Antibody variants against a helix and strand surface of CTP synthase

The surface our antibody covers has a helix on one side and beta strands on the other. The helix presents arginines and a glutamate, while the strands offer a hydrophobic patch with another arginine beside it. This surface belongs to CTP synthase from Pseudomonadota, and our sequence may be just one domain of that protein. Everything we say about binding, structures and outcomes alike, is computed rather than measured.

Here is the target: MNIQITEWDEVSRILKQNVAIIPLGQEFTARQIIGEPAWAPLQRKTRHDFGRHVRRNLEQYGLVFARMAGRVLVYKKSPA

And here is the starting antibody Fv: VH: EVTLKESGPALVKPTQTLTLTCTFSGFSSSPSILSFGWIRQPPGKALEWLANIFGKGSKDYNPSLKNRLTISKDTSKNQVVLTMTNMDPVDTATYYCARIYNLRFSVWGQGTMVTVSS VL: DIQMTQSPSSLSASVGDRVTITCLASEDVSGLLAWYQQKPGKAPKLLIYAADKLQSGVPSRFSGSGSGTDYTLTISSLQPEDFATYYCQQSDSLPWTFGGGTKVEIK

Predicted structure:
């Protein structure tokens, strides 16, 4: 019954891992932090829902909102 | 203690340009990364978002007022400035500045009442 | 633009009552919704962000819930200092928009 990790759980895990290693002070979209190998295969609905999930949970991912770029949000790593 | 304080004229005449200044202090973060917005509230009415300025200077304006609004941030003076052209009596309101943190207005100034009348 | 409809527009309640205020968005705002308290003559104060997260320093009697288009602010046991007008606000799409407010009066 645990034969698959959902796309959601895998992308969440990758985001957490990658936030830990990105440089302070540099700006990123969620897509840029996650990376194309994990982002590109996602269905459109999953990308949309996960993007909103990140926006609601910035503190838990160690992210801070930096600015809007059109409809896409840009983040920074939260200083420790 | 984090504070925001709006300043500007209490009375302007129709067609004049309004300039409001928000002075901020007490933040632990560098002024260059702080983000702010302006919101207004006509007497007895709902809040209306006007403009945002984000850390590195990117800006968003309410499209219904876009041609009339300019927002800027002067980090050397710890100030955010809103300019609104061609004032009309319908623009009578209390004007607030607020700190934006992670898609919310986390800290608000006390507001400044601006009356537009002949 | 996303319209935010609050109900009721006003209510009266006694100290100790459970108070519920609703906010209906014209489009899905995906939980990117905040609640503010505004007392007469004062600036708004942030209570709840991201639909259900309590702002630091806000009493735990305040809570938020909801998803999609339907959101609720609850005060579990109304206190005398809670008389105010409450506003919801979405930050999912520009322009950011506020509800019309709900005035809470203490009997």
């Amino acid at each position: 019954m645990n034969i698959q990790i959902t796309e959601w759980d895998e992308v969440s895990r990758i985001l957490k891992q990658n936030v830990a290693i990105i440089p302070l002070g540099q700006e990123f979209t969620a897509r840029q932090i996650i990376g194309e190998p994990a982002w590109a295969p996602l269905q459109r609905k999953t990308r949309h829902d996960f993007g909103r999930h990140v926006r609601r949970n910035l503190e838990q991912y160690g992210l801070v909102f930096a600015r809007m770029a059109g409809r896409v949000l840009v983040y920074k790593k939260s200083p420790a | 203690e984090v504070t925001l304080k709006e300043s500007g004229p209490a009375l302007v005449k129709p067609t004049q340009t309004l300039t409001l200044t928000c002075t901020f202090s007490g933040f632990s973060s560098s002024p260059s990364i702080l983000s702010f917005g302006w919101i207004r509230q006509p007497p007895g009415k709902a809040l209306e978002w006007l403009a945002n300025i984000f850390g590195k200077g990117s800006k968003d304006y309410n499209p219904s007022l876009k041609n009339r609004l300019t927002i800027s941030k002067d980090t050397s003076k710890n100030q955010v400035v809103l300019t609104m052209t061609n004032m009309d009596p319908v623009d009578t309101a209390t004007y607030y500045c607020a700190r934006i943190y992670n898609l919310r207005f986390s800290v608000w100034g006390q507001g400044t009442m601006v009356t537009v009348s002949s | 633009d996303i319209q935010m409809t609050q109900s009721p527009s006003s209510l009266s309640a006694s100290v100790g009552d459970r108070v519920t205020i609703t906010c209906l968005a014209s489009e899905d705002v995906s939980g990117l919704l905040a609640w503010y308290q505004q007392k007469p003559g004062k600036a708004p104060k942030l209570l709840i962000y991201a639909a259900d997260k309590l702002q630091s320093g806000v009493p735990s009697r305040f809570s938020g819930s909801g998803s999609g288009t339907d959101y609720t602010l609850t005060i579990s046991s109304l206190q005398p200092e809670d008389f105010a007008t409450y506003y919801c606000q979405q930050s999912d799409s520009l322009p950011w928009t506020f509800g019309g407010g709900t005035k809470v009066e203490i009997k």

Heavy-chain residues carry the prefix H:, light-chain residues carry L:, and target residues have no prefix. Numbering runs sequentially along each chain, without an antibody numbering scheme. We compare each variant with the baseline, meaning the best design so far.

We begin with H:Arg104Lys, in CDR-H3, where the arginine forms a salt bridge with Glu59. Predicted affinity decreases, and we keep the starting design. The variant has no reliable bound structure, so we can only infer a reason. Lysine keeps the positive charge, but it may lack the reach and hydrogen-bonding geometry of arginine's guanidinium group.

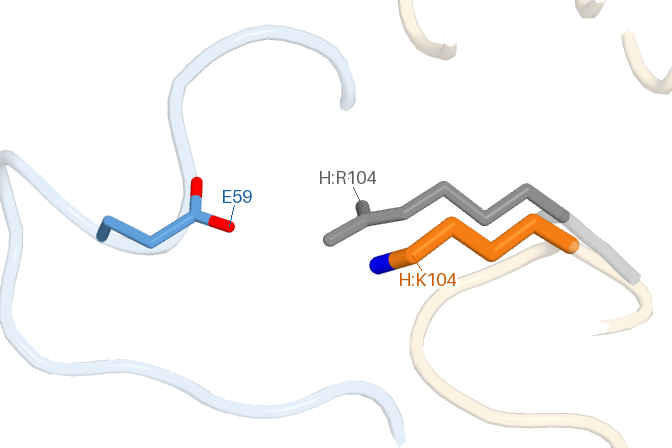
H:Arg104Lys beside Glu59, with the old side chain in gray, the new one in orange and the target in blue. Each close-up shows one of several predicted models, with close polar atoms joined by dashes; only those that persist from model to model count as bonds in the text.

Now we pair H:Arg104Lys with H:Lys56Asp, in CDR-H2, where the lysine only grazes Glu27 and Lys76. Predicted affinity decreases sharply, and neither mutation is kept. The antibody cannot be placed with confidence. The loss exceeds that of H:Arg104Lys alone, so the aspartate seems costly in this combination, though the contacts do not tell us why.

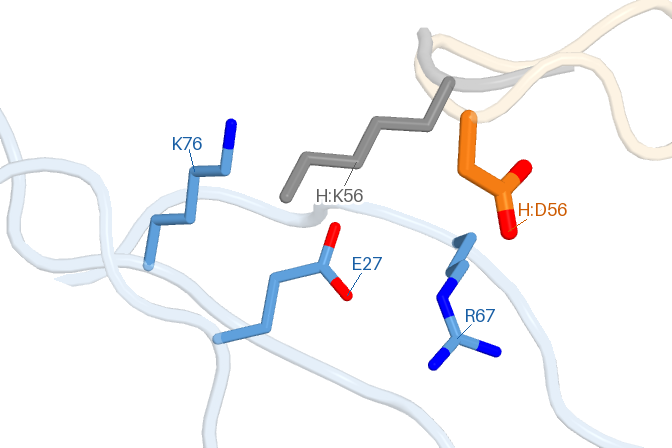
H:Lys56Asp with Glu27, Arg67 and Lys76.

Over in CDR-L1, we combine L:Ser30Asp and L:Leu32Pro. The serine rests against Arg52 and makes a backbone hydrogen bond to Arg56, while the leucine lies against Arg55 and Arg56. The result is a large decrease in predicted affinity, and the baseline stands. No trustworthy pose emerges. Proline could distort the loop and give up the leucine's packing, but this pair cannot separate that effect from the aspartate's.

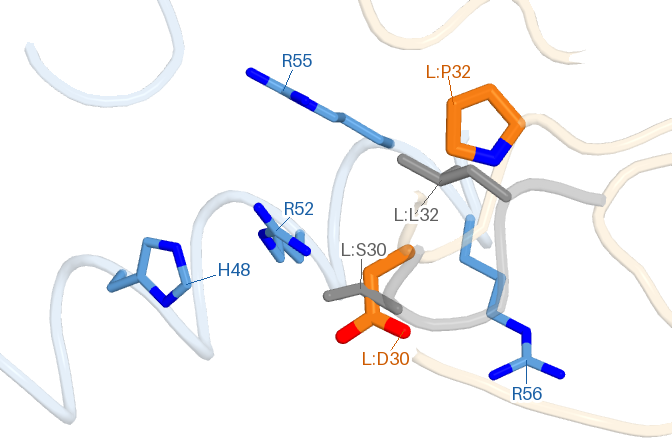
L:Ser30Asp and L:Leu32Pro with His48, Arg52, Arg55 and Arg56.

The next variant carries H:Ile33Tyr and L:Leu32Asp. The isoleucine, in CDR-H1, just brushes Lys76, and the leucine is the one lying against Arg55 and Arg56. Predicted affinity decreases steeply, so we drop both. The binding mode is uncertain. Arginine has a hydrocarbon stem as well as a charged tip, and aspartate may be a poor substitute for leucine against it. The bulky tyrosine could also contribute.

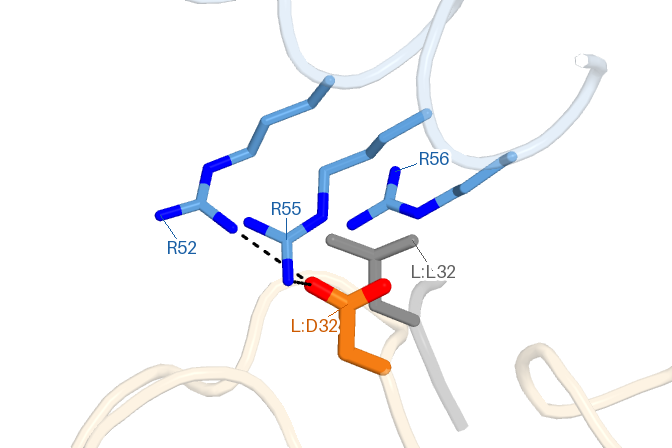
L:Leu32Asp with Arg52, Arg55 and Arg56.

Consider H:Asn102Asp, in CDR-H3. This asparagine sits against Leu58 and hydrogen bonds to Glu59 and to the backbone of Phe65. Predicted affinity decreases greatly, and asparagine stays. We have no dependable structure to inspect, but the chemistry is suggestive. Aspartate has nearly the same shape, yet it loses the amide's hydrogen-bond donor and would put a negative charge next to Glu59.

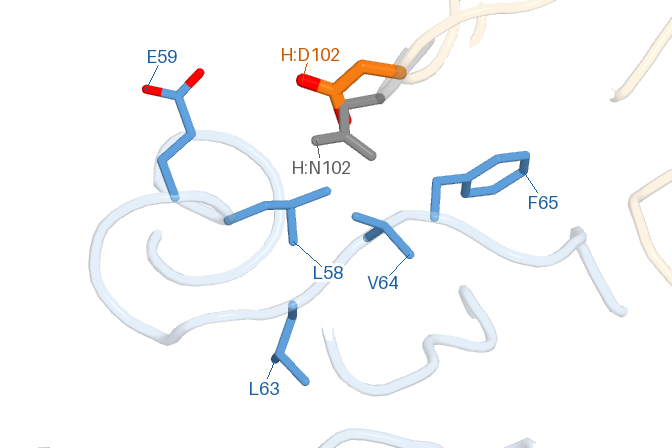
H:Asn102Asp among Leu58, Glu59, Leu63, Val64 and Phe65.

In CDR-L3, L:Asp92Phe replaces an aspartate that forms a salt bridge with Arg52. We see a large decrease in predicted affinity and retain the aspartate. The new contacts cannot be read reliably. An aromatic ring can stack on arginine, but here it apparently cannot make up for the lost charge pair.

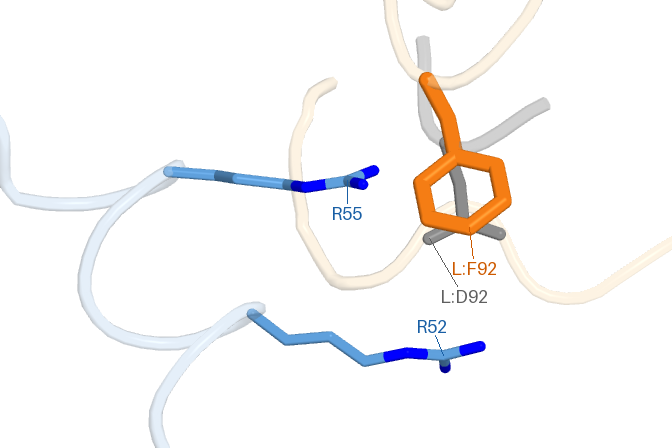
L:Asp92Phe with Arg52 and Arg55.

What about L:Gly31Asp? This CDR-L1 glycine makes only glancing contact with Arg56. Predicted affinity decreases sharply, leaving the baseline as it is. The complex has no well-defined arrangement. An acid near an arginine sounds attractive, but this position may have little room for a side chain, or may need a backbone shape that glycine adopts most easily.

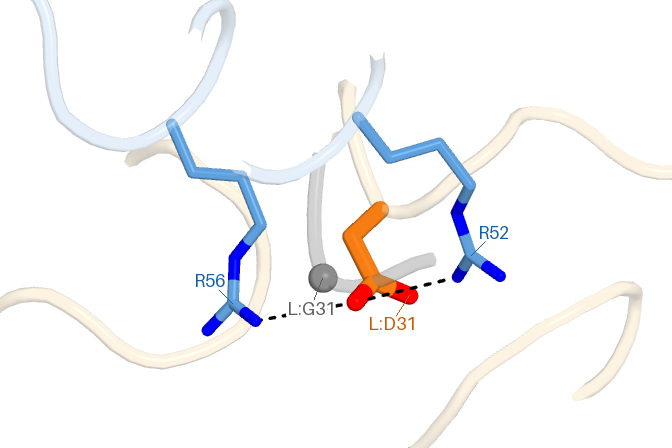
L:Gly31Asp with Arg52 and Arg56.

With H:Asn102Tyr we return to the asparagine that meets Leu58, Glu59 and the Phe65 backbone. The decrease in predicted affinity is large, and the mutation is set aside. No convincing pose is found. Tyrosine is probably too big to reproduce those hydrogen bonds. Taken with the aspartate result, this suggests a site suited to a small, neutral amide.

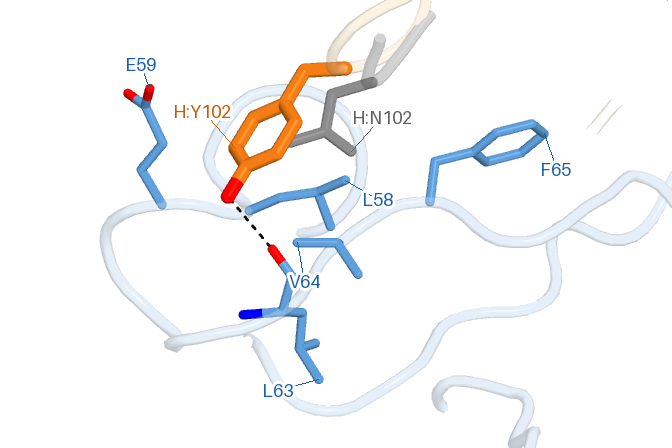
H:Asn102Tyr among Leu58, Glu59, Leu63, Val64 and Phe65.

Next come L:Ser30Asp and L:Asp52Ser together. The serine contacts Arg52 and Arg56, whereas L:Asp52, in CDR-L2, has no consistent partner on the target. Predicted affinity decreases greatly, and neither is carried forward. The antibody's placement is unresolved. We might suspect L:Ser30Asp, since it alters a contact residue, but a residue that does not touch the target can still support a loop.

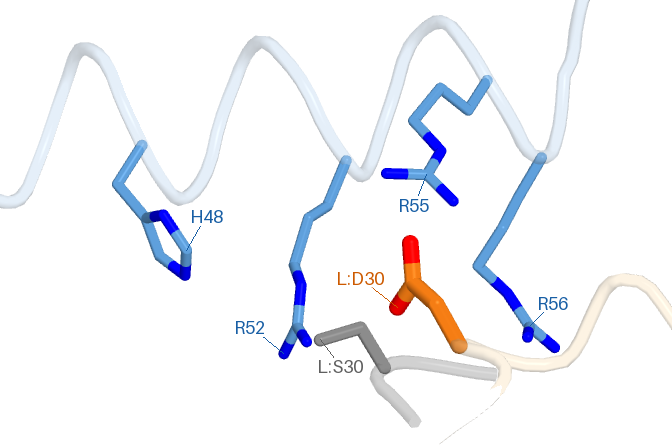
L:Ser30Asp with His48, Arg52, Arg55 and Arg56.

Staying on the light chain, we take L:Gly31Ala with L:Lys53Trp. The glycine skims Arg56, and the lysine, in CDR-L2, hydrogen bonds to Asn57. This pair brings a steep decrease in predicted affinity, so the baseline holds. Without a reliable pose, we cannot assign the blame. Even a methyl group might disturb CDR-L1, and tryptophan might lose the hydrogen bond while crowding the helix.

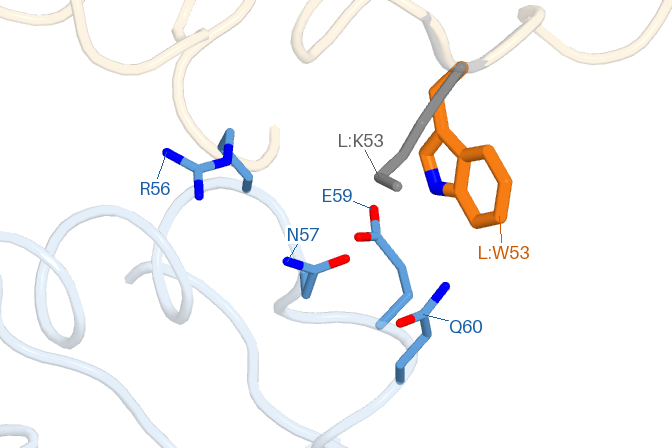
L:Lys53Trp, laid onto the baseline's pose, with Arg56, Asn57, Glu59 and Gln60.

L:Gly31Tyr changes only that glycine at the edge of Arg56. Predicted affinity decreases sharply, and glycine remains. Again the bound structure is uncertain. An acid and an aromatic residue have now each fared badly here on their own, which points toward limited space or backbone geometry more than charge.

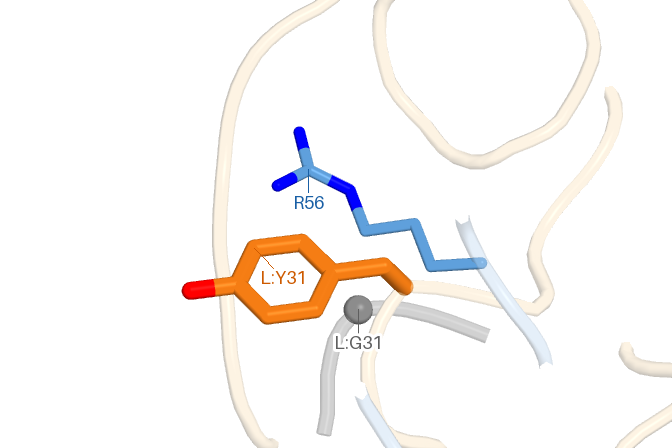
L:Gly31Tyr beside Arg56.

On the heavy chain, we now combine H:Ile33Glu and H:Lys56Asp. The isoleucine lightly touches Lys76, and the lysine lightly touches Glu27 and Lys76. Predicted affinity increases, and this pair becomes our new baseline. H:Glu33 still only brushes Lys76, but H:Asp56 lies against Arg67 and forms a salt bridge with it, despite the like charge of Glu27 nearby. That bridge is a plausible source of the gain, as is the more negative surface facing Arg67 and Lys76. We cannot credit either mutation alone, and the earlier pairing with H:Arg104Lys suggests that the aspartate's value depends on its company.

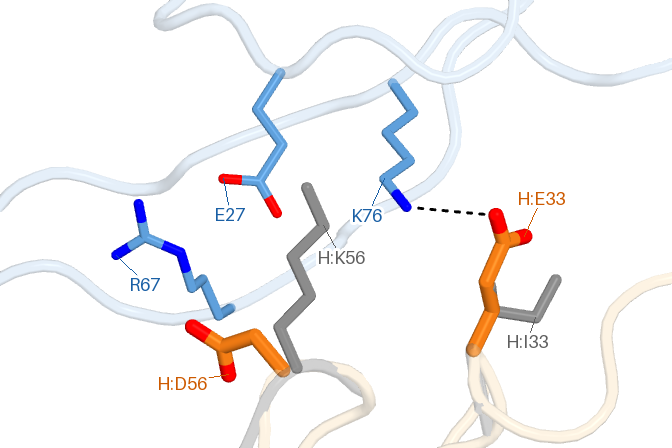
H:Lys56Asp and H:Ile33Glu with Glu27, Arg67 and Lys76.

From this baseline we try H:Gly55Ser and H:Ser58Glu, both in CDR-H2. The glycine has marginal contact with Ala66, as does the serine with Arg67. Predicted affinity decreases, and we keep neither. H:Glu58 rests against Arg67 without forming a salt bridge, and H:Ser55 grazes Ala66 and Lys76. These contacts do not explain the loss, though replacing glycine might strain the loop.

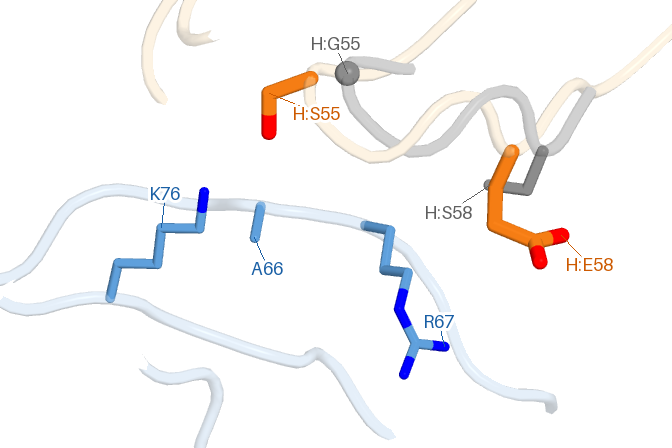
H:Ser58Glu and H:Gly55Ser with Ala66, Arg67 and Lys76.

Now we see L:Ser30Asp by itself, at the serine that lies against Arg52 and makes a backbone hydrogen bond to Arg56. There is a large decrease in predicted affinity, so serine stays. The variant has no credible pose. This mutation is therefore damaging without either earlier partner, at least on this baseline. Perhaps the larger, charged side chain upsets the loop's close fit against the helix, even with arginines nearby.

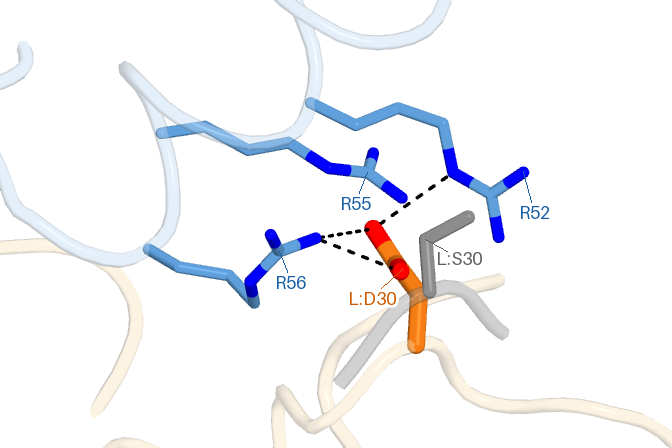
L:Ser30Asp with Arg52, Arg55 and Arg56.

Another variant joins H:Asp56Leu to L:Tyr49Trp. The aspartate pairs with Arg67 close to Glu27, and the tyrosine, a framework residue, just reaches Glu59. Predicted affinity decreases greatly, and both are discarded. We cannot say where this antibody would sit. Leucine cannot form the salt bridge, and tryptophan may crowd the region around Glu59, so either could be responsible.

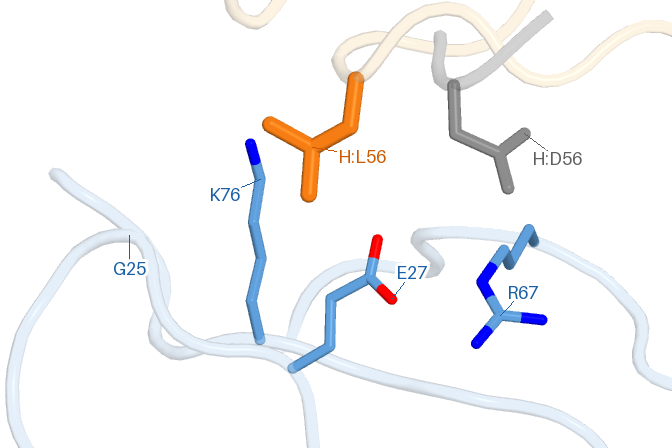
H:Asp56Leu with Gly25, Glu27, Arg67 and Lys76.

H:Ser30Asp takes us to CDR-H1, where the serine has no lasting contact with the target. Predicted affinity is essentially unchanged, and the baseline keeps its serine. The aspartate finds no steady partner either, presumably because this position is too far from the target to matter much.

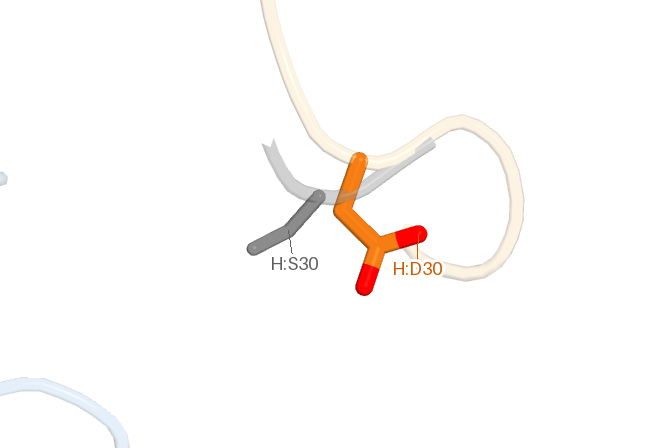
H:Ser30Asp, with no target residue close enough to be drawn.

In CDR-H2, H:Phe54Tyr adds a hydroxyl to a ring that lies against Phe65 and Arg67 in the baseline. Predicted affinity increases greatly, and we carry the mutation forward. The tyrosine keeps those contacts and also reaches Met68, as the phenylalanine does in the starting design. Elsewhere, H:Ile100 in CDR-H3 now settles against Phe65. The hydroxyl has no evident hydrogen bond to the target, so the gain may come from a snugger seating of the heavy chain on the strands.

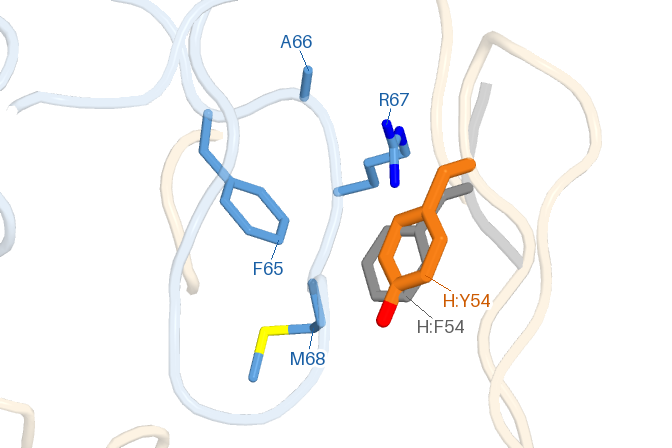
H:Phe54Tyr with Phe65, Ala66, Arg67 and Met68.

The best design overall thus carries H:Ile33Glu, H:Phe54Tyr and H:Lys56Asp, with the light chain unchanged. Its predicted affinity is far higher than that of the start, and its interface is modelled with confidence.

Here is its sequence: VH: EVTLKESGPALVKPTQTLTLTCTFSGFSSSPSELSFGWIRQPPGKALEWLANIYGDGSKDYNPSLKNRLTISKDTSKNQVVLTMTNMDPVDTATYYCARIYNLRFSVWGQGTMVTVSS VL: DIQMTQSPSSLSASVGDRVTITCLASEDVSGLLAWYQQKPGKAPKLLIYAADKLQSGVPSRFSGSGSGTDYTLTISSLQPEDFATYYCQQSDSLPWTFGGGTKVEIK

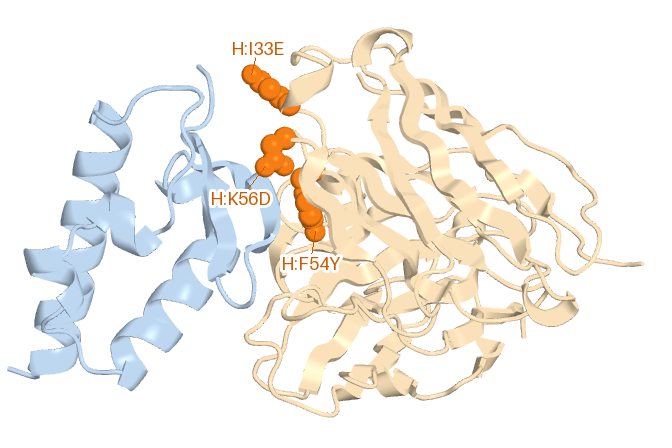
The whole final complex, with the target in pale blue, the binder in pale orange and the side chains from H:Ile33Glu, H:Phe54Tyr and H:Lys56Asp as orange spheres.

So what does this target want from a binder? On the strands, the predictions favor aromatic and aliphatic side chains. H:Tyr54 covers Phe65, Arg67 and Met68, and is preferred to phenylalanine. Around it, H:Ile100 meets Phe65, H:Leu103 meets Arg55, Phe65 and Leu73, and L:Leu94 meets Met68, although no variant tests these positions. Near Arg67 and Lys76, the acids H:Asp56 and H:Glu33 are favored as a pair.

Along the helix, the predictions favor keeping the existing partners. Glu59 takes a neutral amide from H:Asn102 and a guanidinium from H:Arg104, while Arg52 takes an acid from L:Asp92. The small L:Ser30 and L:Gly31 and the hydrophobic L:Leu32 fit against the arginines, and L:Lys53 reaches Asn57, though the evidence for the leucine and lysine comes only from paired mutations.

The predictions argue against lysine in place of H:Arg104, an acid or a bulky ring in place of H:Asn102 or L:Gly31, and a ring in place of L:Asp92. They also argue against adding acids to CDR-L1 simply because it faces arginines. On this surface, an opposite charge appears to help only where the side chain also fits.